# Designing a minibinder for a Streptomyces peptidoglycan-binding protein

The target is a peptidoglycan-binding domain-containing protein from Streptomyces.

Target sequence: TPTPTPPAADPDGPGTLREGATGPEVTELQERLLRIPDVYRDGSTSGRYDPALTAAVARFQLWYGIRGDETGVYGNDTRLALESRTAPVVD

Starting minibinder: SNEEDEELLKEMVELIKSLSEEELQDLLRGLAEREIDPEAIDALLEFIAVVKKSGEASVSDFSEEELRKLREIYPDFKEIREEFKARQ

Predicted structure:
């Protein structure tokens, strides 16, 4: 098809997080990044996706060679890589 | 000075905005493959995060140390960009 190409305002898949997002999914991301050495400089579990988190995600992407997501955006490729390197945070 | 740093940041904002996402990722990889001070790469990533949030950047967004690191890395960033453009 052209299955209708999603509008530019909808480039993200389900579960993608980016600047401005809030909630428990962001907290989980923050908790996982804190477990990766030297990635999340200002370390916080605020539940808010702020510039510090954007930079931390970008640093993770750069150091671990993730190229499938936008720089600083927590998409599917970044999520898979992060989750594979961290245990579930809910224990 | 403050004025020199503001001008640097404006140039860097325009540079970041001129890049496609693929170009941005290629440039960051190029910087990481060079023996550049890791703290300067960190400052660049924080700069990019600020630009992604607001579309601009100001001296007040950064510490003096971060500004110094940005000044240090900018020539390398420009050099890699010019190398990529020469290959097109």
């Amino acid at each position: 098809t052209p299955t209708p190409t999603p509008p530019a305002a909808d480039p993200d898949g389900p579960g993608t997080l980016r600047e401005g997002a809030t909630g428990p999914e962001v907290t989980e991301l923050q908790e996982r990044l804190l477990r990766i050495p030297d990635v999340y400089r200002d370390g916080s579990t605020s539940g808010r996706y702020d510039p510090a988190l954007t930079a931390a995600v970008a640093r993770f992407q750069l150091w671990y060679g993730i190229r499938g997501d936008e720089t600083g955006v927590y998409g599917n490729d970044t999520r898979l890589a992060l989750e594979s390197r961290t245990a579930p945070v809910v224990d | 000075s403050n004025e020199e740093d503001e001008e640097l940041l404006k140039e860097m904002v325009e540079l970041i905005k001129s890049l496609s996402e693929e170009e941005l990722q290629d440039l960051l990889r190029g910087l990481a493959e060079r023996e550049i001070d890791p703290e300067a790469i960190d400052a660049l990533l924080e700069f990019i995060a600020v630009v992604k949030k607001s579309g601009e950047a100001s001296v007040s967004d950064f510490s003096e140390e971060e500004l110094r690191k940005l000044r240090e890395i900018y020539p390398d960033f420009k050099e890699i960009r010019e190398e990529f453009k020469a290959r097109q």

Nothing here was made or tested in a lab, so every structure and change in binding is a prediction.

Round 1. L24F + E46S sends computed binding far below that of the starting design. The binder's Leu24, on helix 2, rests against the target's Thr71, while Glu46, on helix 3, touches the target's Ala55 and forms a salt bridge with its Arg41. Phenylalanine needs more room, and serine cannot make that bridge. The variant has no reliable placement on the target, so either could be responsible.

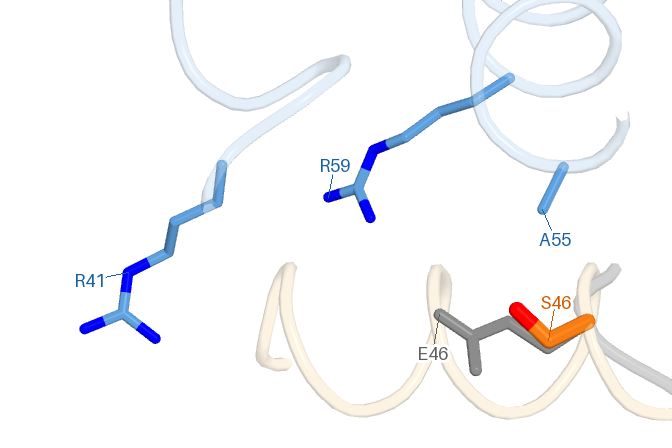
E46S near the target's Arg41, Ala55 and Arg59, with the old side chain in gray, the new one in orange and target residues in blue. Dashes in these pictures mark polar contacts in a single prediction; a bond that most other predictions lack is treated as absent in the text.

Round 2. With R29Y + L45W, computed binding drops steeply. Tyrosine removes a positive charge that sits close to the target's Arg67, which should be harmless. The binder's Leu45, however, lies against Ala58 and Arg59 on a target helix, where a tryptophan may not fit. The prediction settles on no clear complex, so crowding remains an inference.

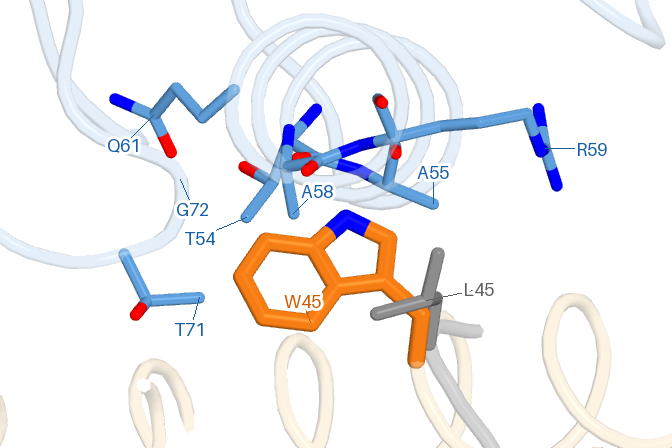
L45W overlaid on the earlier pose, near the target's Ala55, Ala58 and Arg59.

Round 3. A32M + A49M brings a large fall in computed binding. Met32 keeps alanine's contact with the target's Leu62 and extends to Trp63. Ala49 nestles among the target's Pro51, Thr54 and Ala55, but Met49 keeps only Thr54 and reaches over to Thr71. The binder's Leu24 and Lys52 lose Thr71, and its Lys53 loses Pro51, as though the longer side chain were wedging the surfaces apart.

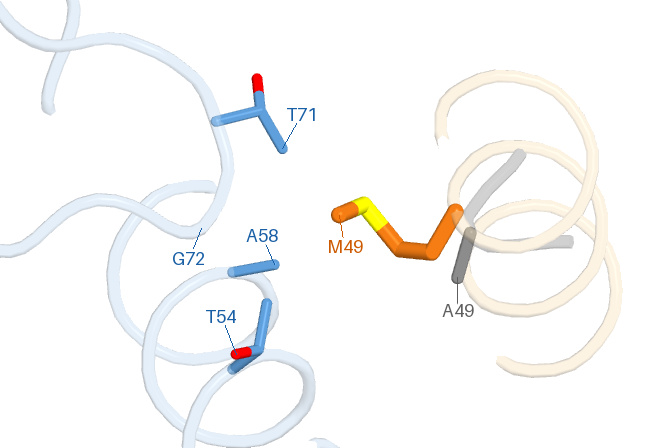
A49M near the target's Thr54 and Thr71, with the old binder overlaid on the new pose.

Round 4. For L24F + A32N, computed binding goes down. Phe24 still meets the target's Thr71 and Asn32 still meets its Leu62, but the binder's Leu45 slips off the target's Ala58. A polar amide is a poor partner for leucine, and the larger ring may shift the fit, though the two effects cannot be separated.

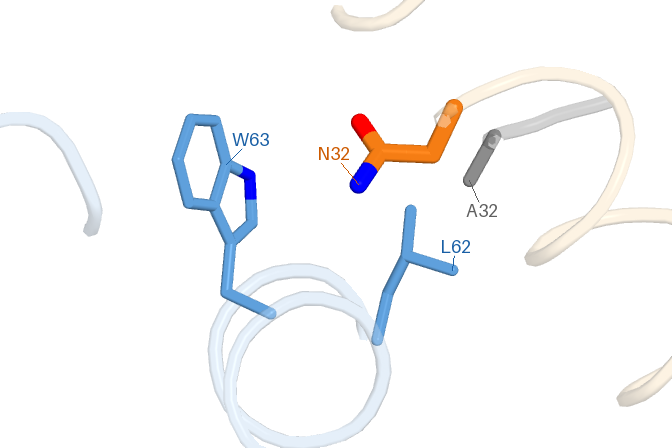
A32N beside the target's Leu62 and Trp63.

Round 5. Q25Y + D42W lowers computed binding sharply. Tyr25 lies along the target's Leu62, Gly65 and Arg67, and Trp42 spreads over a patch including Val39, Tyr40 and Ala55. In exchange, the binder gives up Gln25's hydrogen bond to the backbone of the target's Asp69, Asp42's salt bridges to Arg41 and Arg59, and Leu45's contact with Ala58. The extra packing, even with a new bridge from binder Glu22 to target Arg67, apparently cannot replace them.

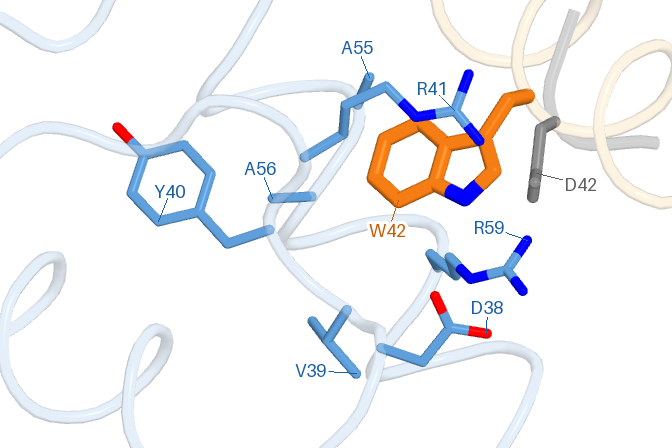
D42W among the target's Val39, Tyr40, Arg41, Ala55 and Arg59.

Round 6. Computed binding plunges with E21K + A32G. The binder's Glu21 sits near the target's Glu70, so reversing its charge looks attractive on paper. But it also hydrogen-bonds to the target's Thr71, including the backbone, and lysine cannot accept hydrogen bonds as a carboxylate does. Glycine, meanwhile, removes the side chain touching the target's Leu62 and tends to loosen helices. No dependable pose emerges.

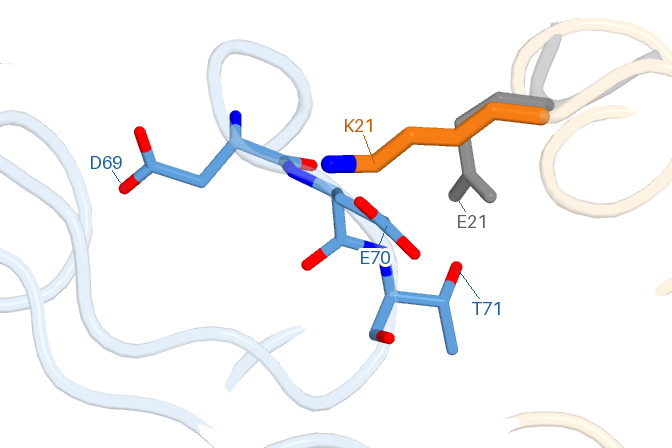
E21K overlaid on the earlier pose, near the target's Asp69, Glu70 and Thr71.

Round 7. L28F + L45F takes computed binding down a long way. The binder's Leu28 presses on the target's Leu62, and Leu45 on its Ala58 and Arg59. Both positions stay hydrophobic, yet the complex becomes uncertain. Shape may be the problem, since a flat, rigid ring fills space differently from a branched leucine.

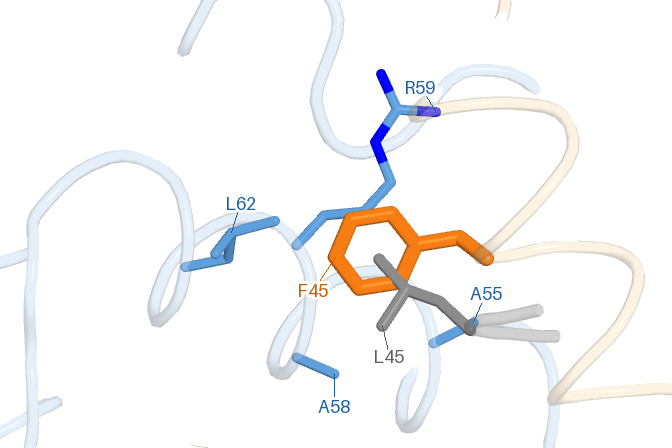
L45F near the target's Ala55, Ala58, Arg59 and Leu62.

Round 8. E46D + K53F leaves computed binding about where it was. Asp46 keeps the salt bridge to the target's Arg41 but no longer reaches Ala55. Phe53 covers the target's Glu19 and Pro51, as lysine does, and adds Asp50. These positions seem to allow some variation, but the starting sequence remains the best design so far.

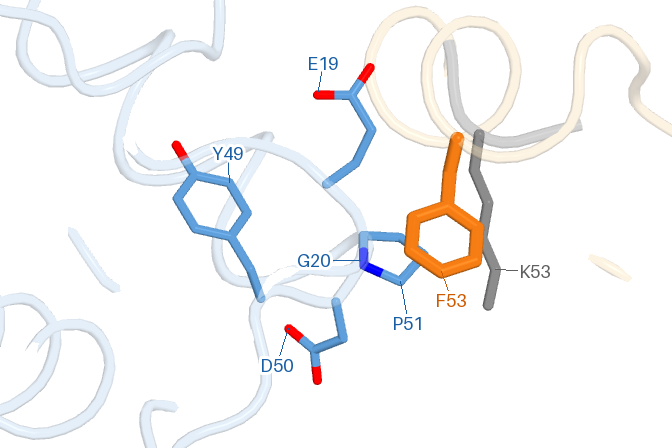
K53F beside the target's Glu19, Asp50 and Pro51.

Round 9. With A32K + F84V, computed binding goes up. Where alanine touches only the target's Leu62, Lys32 lies across Leu62 and Trp63 and hydrogen-bonds to the Leu62 backbone. Lysine suits such a spot, with a greasy stem for packing and a polar tip. Position 84, on helix 4, has no lasting target contact before or after, although an indirect effect is possible. Both substitutions are carried forward in the new best design so far.

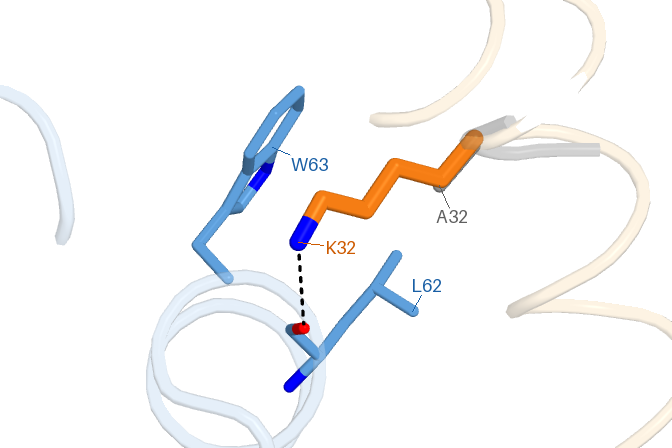
A32K beside the target's Leu62 and Trp63.

Round 10. E22R + R29Y makes little difference to computed binding. Arg22 only grazes the target's Arg67, while Glu22 has no steady partner. Tyr29 removes Arg29's like-charge pairing with Arg67, lies against the target's Leu62, Gly65 and Arg67, and hydrogen-bonds to the backbone of its Gln61. These attractive contacts bring no net gain, and the pair is not kept. The result does point toward L45W as the trouble in round 2.

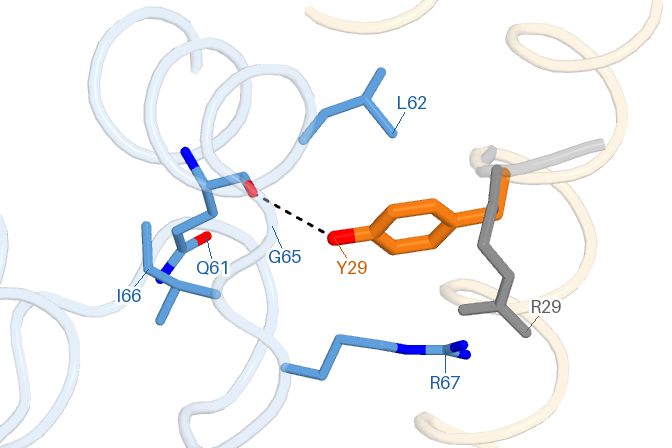
R29Y near the target's Gln61, Leu62, Gly65 and Arg67.

Round 11. E21D + L45Q puts computed binding far beneath the best design so far, with no trustworthy pose. Aspartate keeps Glu21's charge but is a carbon shorter, perhaps too short to hydrogen-bond with the target's Thr71. Glutamine places a polar group where Leu45 covers the target's Ala58 and Arg59. Either could undo the fit.

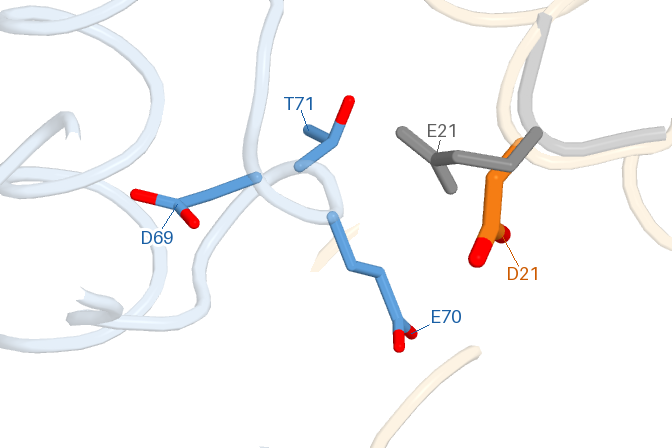
E21D overlaid on the earlier pose, near the target's Asp69, Glu70 and Thr71.

Round 12. After R29H + E39D, computed binding is essentially unchanged. His29 trades the like-charge pairing for packing against the target's Leu62 and Arg67, and the binder's Gln25 also meets Arg67. On helix 3, Asp39 loses glutamate's faint contact with the target's Arg41, and Asp42 loses its bridge to the same residue. Gains and losses may cancel, or these contacts may matter little. Neither substitution is retained.

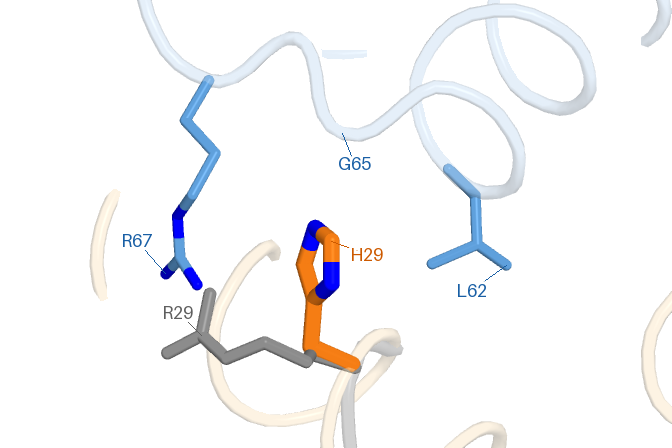
R29H near the target's Leu62, Gly65 and Arg67.

Round 13. D42N + K53M cuts computed binding heavily. Both substitutions remove a charge. In the best design so far, Asp42 forms salt bridges with the target's Arg41 and Arg59, and Lys53 with its Glu19. The variant docks differently, with Asn42 against the target's Asp38 and Met53 against its Thr71. Since position 53 accepted an uncharged residue in round 8, losing Asp42 is the likelier cause.

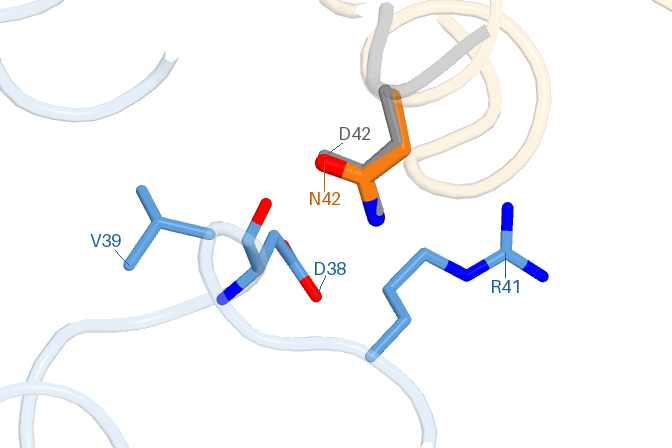
D42N near the target's Asp38, Val39 and Arg41, with the old binder overlaid on the new pose.

Round 14. A steep decline in computed binding follows E21Y + L28Q. Tyrosine puts a bulky ring where Glu21 hydrogen-bonds to the target's Thr71, and glutamine makes Leu28's oily contact with the target's Leu62 polar. With helix 2 altered at both points, the binder finds no convincing position.

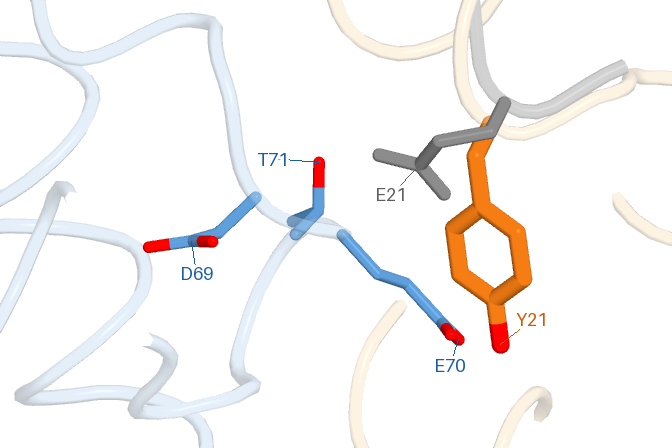
E21Y overlaid on the earlier pose, near the target's Asp69, Glu70 and Thr71.

Round 15. E21D + K52E also drives computed binding far down. The binder's Lys52, on helix 3, forms a salt bridge with the target's Glu70 and leans on Thr71. Glutamate would turn that attraction into repulsion, just as the shorter Asp21 weakens its own reach to the same loop. That reading is tentative, because the pose is unresolved.

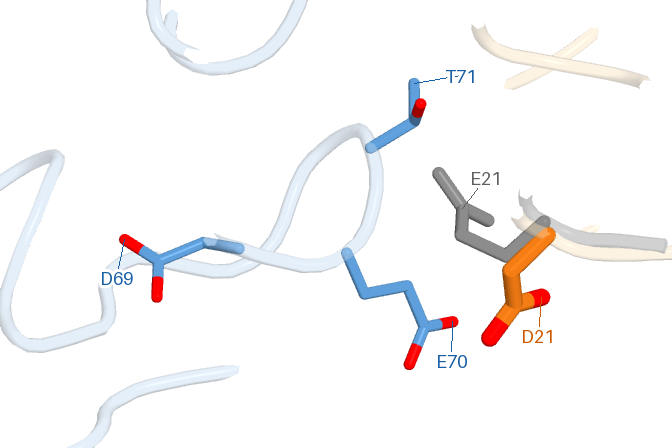
E21D, the partner of K52E, overlaid on the earlier pose near the target's Asp69, Glu70 and Thr71.

Round 16. With L24I + K32W, computed binding goes down by a wide margin. Ile24 maintains the contact with the target's Thr71. Trp32 covers the target's Leu62 and Trp63 but lacks lysine's backbone hydrogen bond, and the binder's Leu28 comes away from Leu62. As with methionine in round 3, reaching Trp63 is no guarantee of a gain, and here the bulk may displace a neighbor.

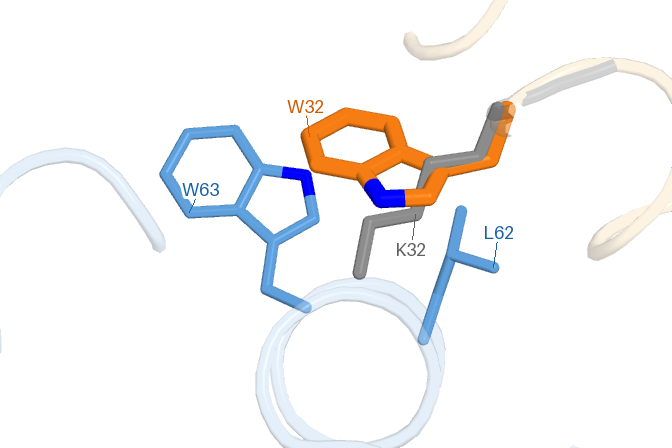
K32W beside the target's Leu62 and Trp63.

Round 17. P38M + L45E results in much lower computed binding and no credible complex. The binder's Pro38 only brushes the target's Trp63, though replacing a proline could alter helix 3 itself. Glu45 might seem a good match for the target's Arg59, but it would also bury a charge against Ala58, where leucine provides nonpolar packing.

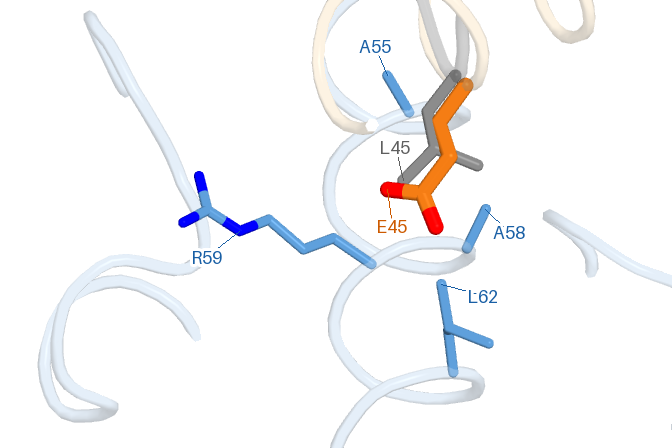
L45E overlaid on the earlier pose, near the target's Ala55, Ala58, Arg59 and Leu62.

Round 18. E22R + E46L raises computed binding. In the best design so far, Glu46 no longer bridges to the target's Arg41 and simply rests on Ala55. Leu46 covers both Pro51 and Ala55, a nonpolar patch that suits it, and the binder's Leu45 now reaches Ala55 too. Position 22 has no steady contact in either form, so leucine is the more plausible source of the gain, though it is never tried alone. Both substitutions are carried forward.

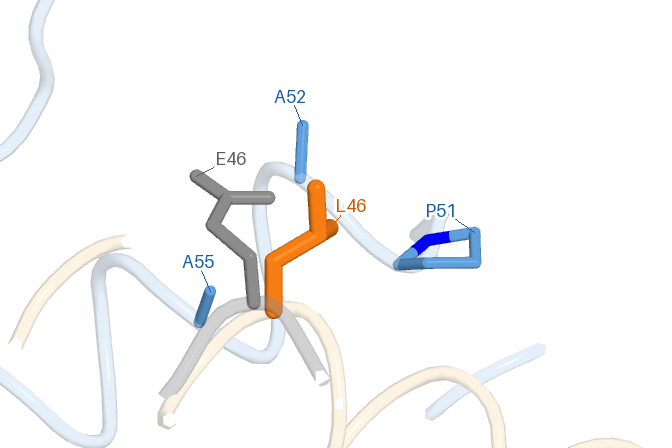
E46L beside the target's Pro51, Ala52 and Ala55.

Round 19. Computed binding falls sharply with Q25N + L28Y, and the binder's placement becomes unclear. Asparagine may be too short to preserve Gln25's hydrogen bond to the backbone of the target's Asp69. Tyrosine brings a ring and a hydroxyl to the place where Leu28 fits against the target's Leu62.

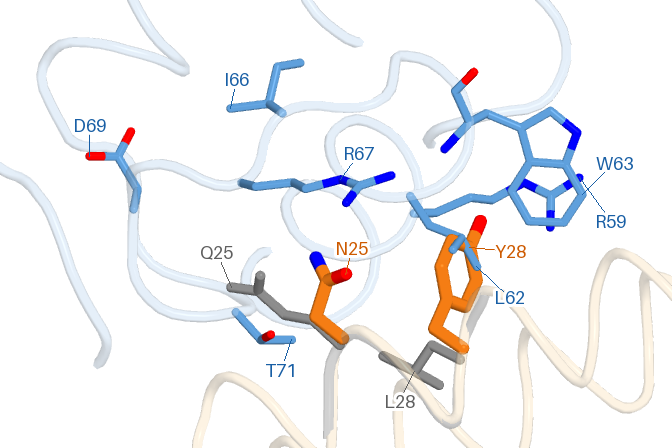
Q25N + L28Y overlaid on the earlier pose, near the target's Leu62, Arg67, Asp69 and Thr71.

The best design overall comes from round 18 and carries E22R + A32K + E46L + F84V. Its computed binding is far above the start, and its interface is predicted with confidence.

Final minibinder: SNEEDEELLKEMVELIKSLSERELQDLLRGLKEREIDPEAIDALLLFIAVVKKSGEASVSDFSEEELRKLREIYPDFKEIREEVKARQ

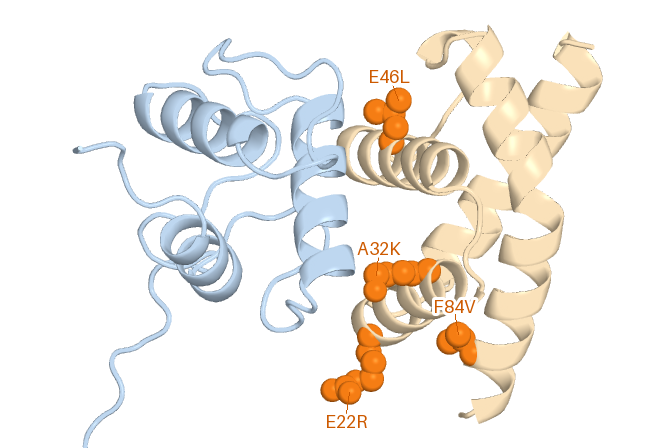
The final complex, with the target in pale blue, the binder in pale orange and side chains that differ from the start as orange spheres.

What does this target want from a binder? Because substitutions came in pairs, the lessons for single positions are inferences. The predictions favor a close, nonpolar fit along the target's helical surface from Pro51 to Trp63, supplied by the binder's Leu28, Leu45 and Leu46, with a small alanine at 49. Every variant that made position 28 or 45 aromatic or polar fared far worse. At 32 they favor a long, slender lysine across the target's Leu62 and Trp63, although its hydrogen bond does not persist in the final model.

Around that core, the predictions favor polar side chains with the reach and charge to meet specific partners. The binder's Glu21 and Gln25 hydrogen-bond to the target's Thr71 and Asp69, with Leu24 packed against Thr71. Its Lys52 pairs with the target's Glu70, and its Asp42 with Arg59. Positions 22, 29, 39 and 53 appear more forgiving. The changes to avoid are those that crowd the core, make it polar, or shorten, neutralize or reverse the polar anchors, even when they promise extra contacts or relief from a nearby like charge.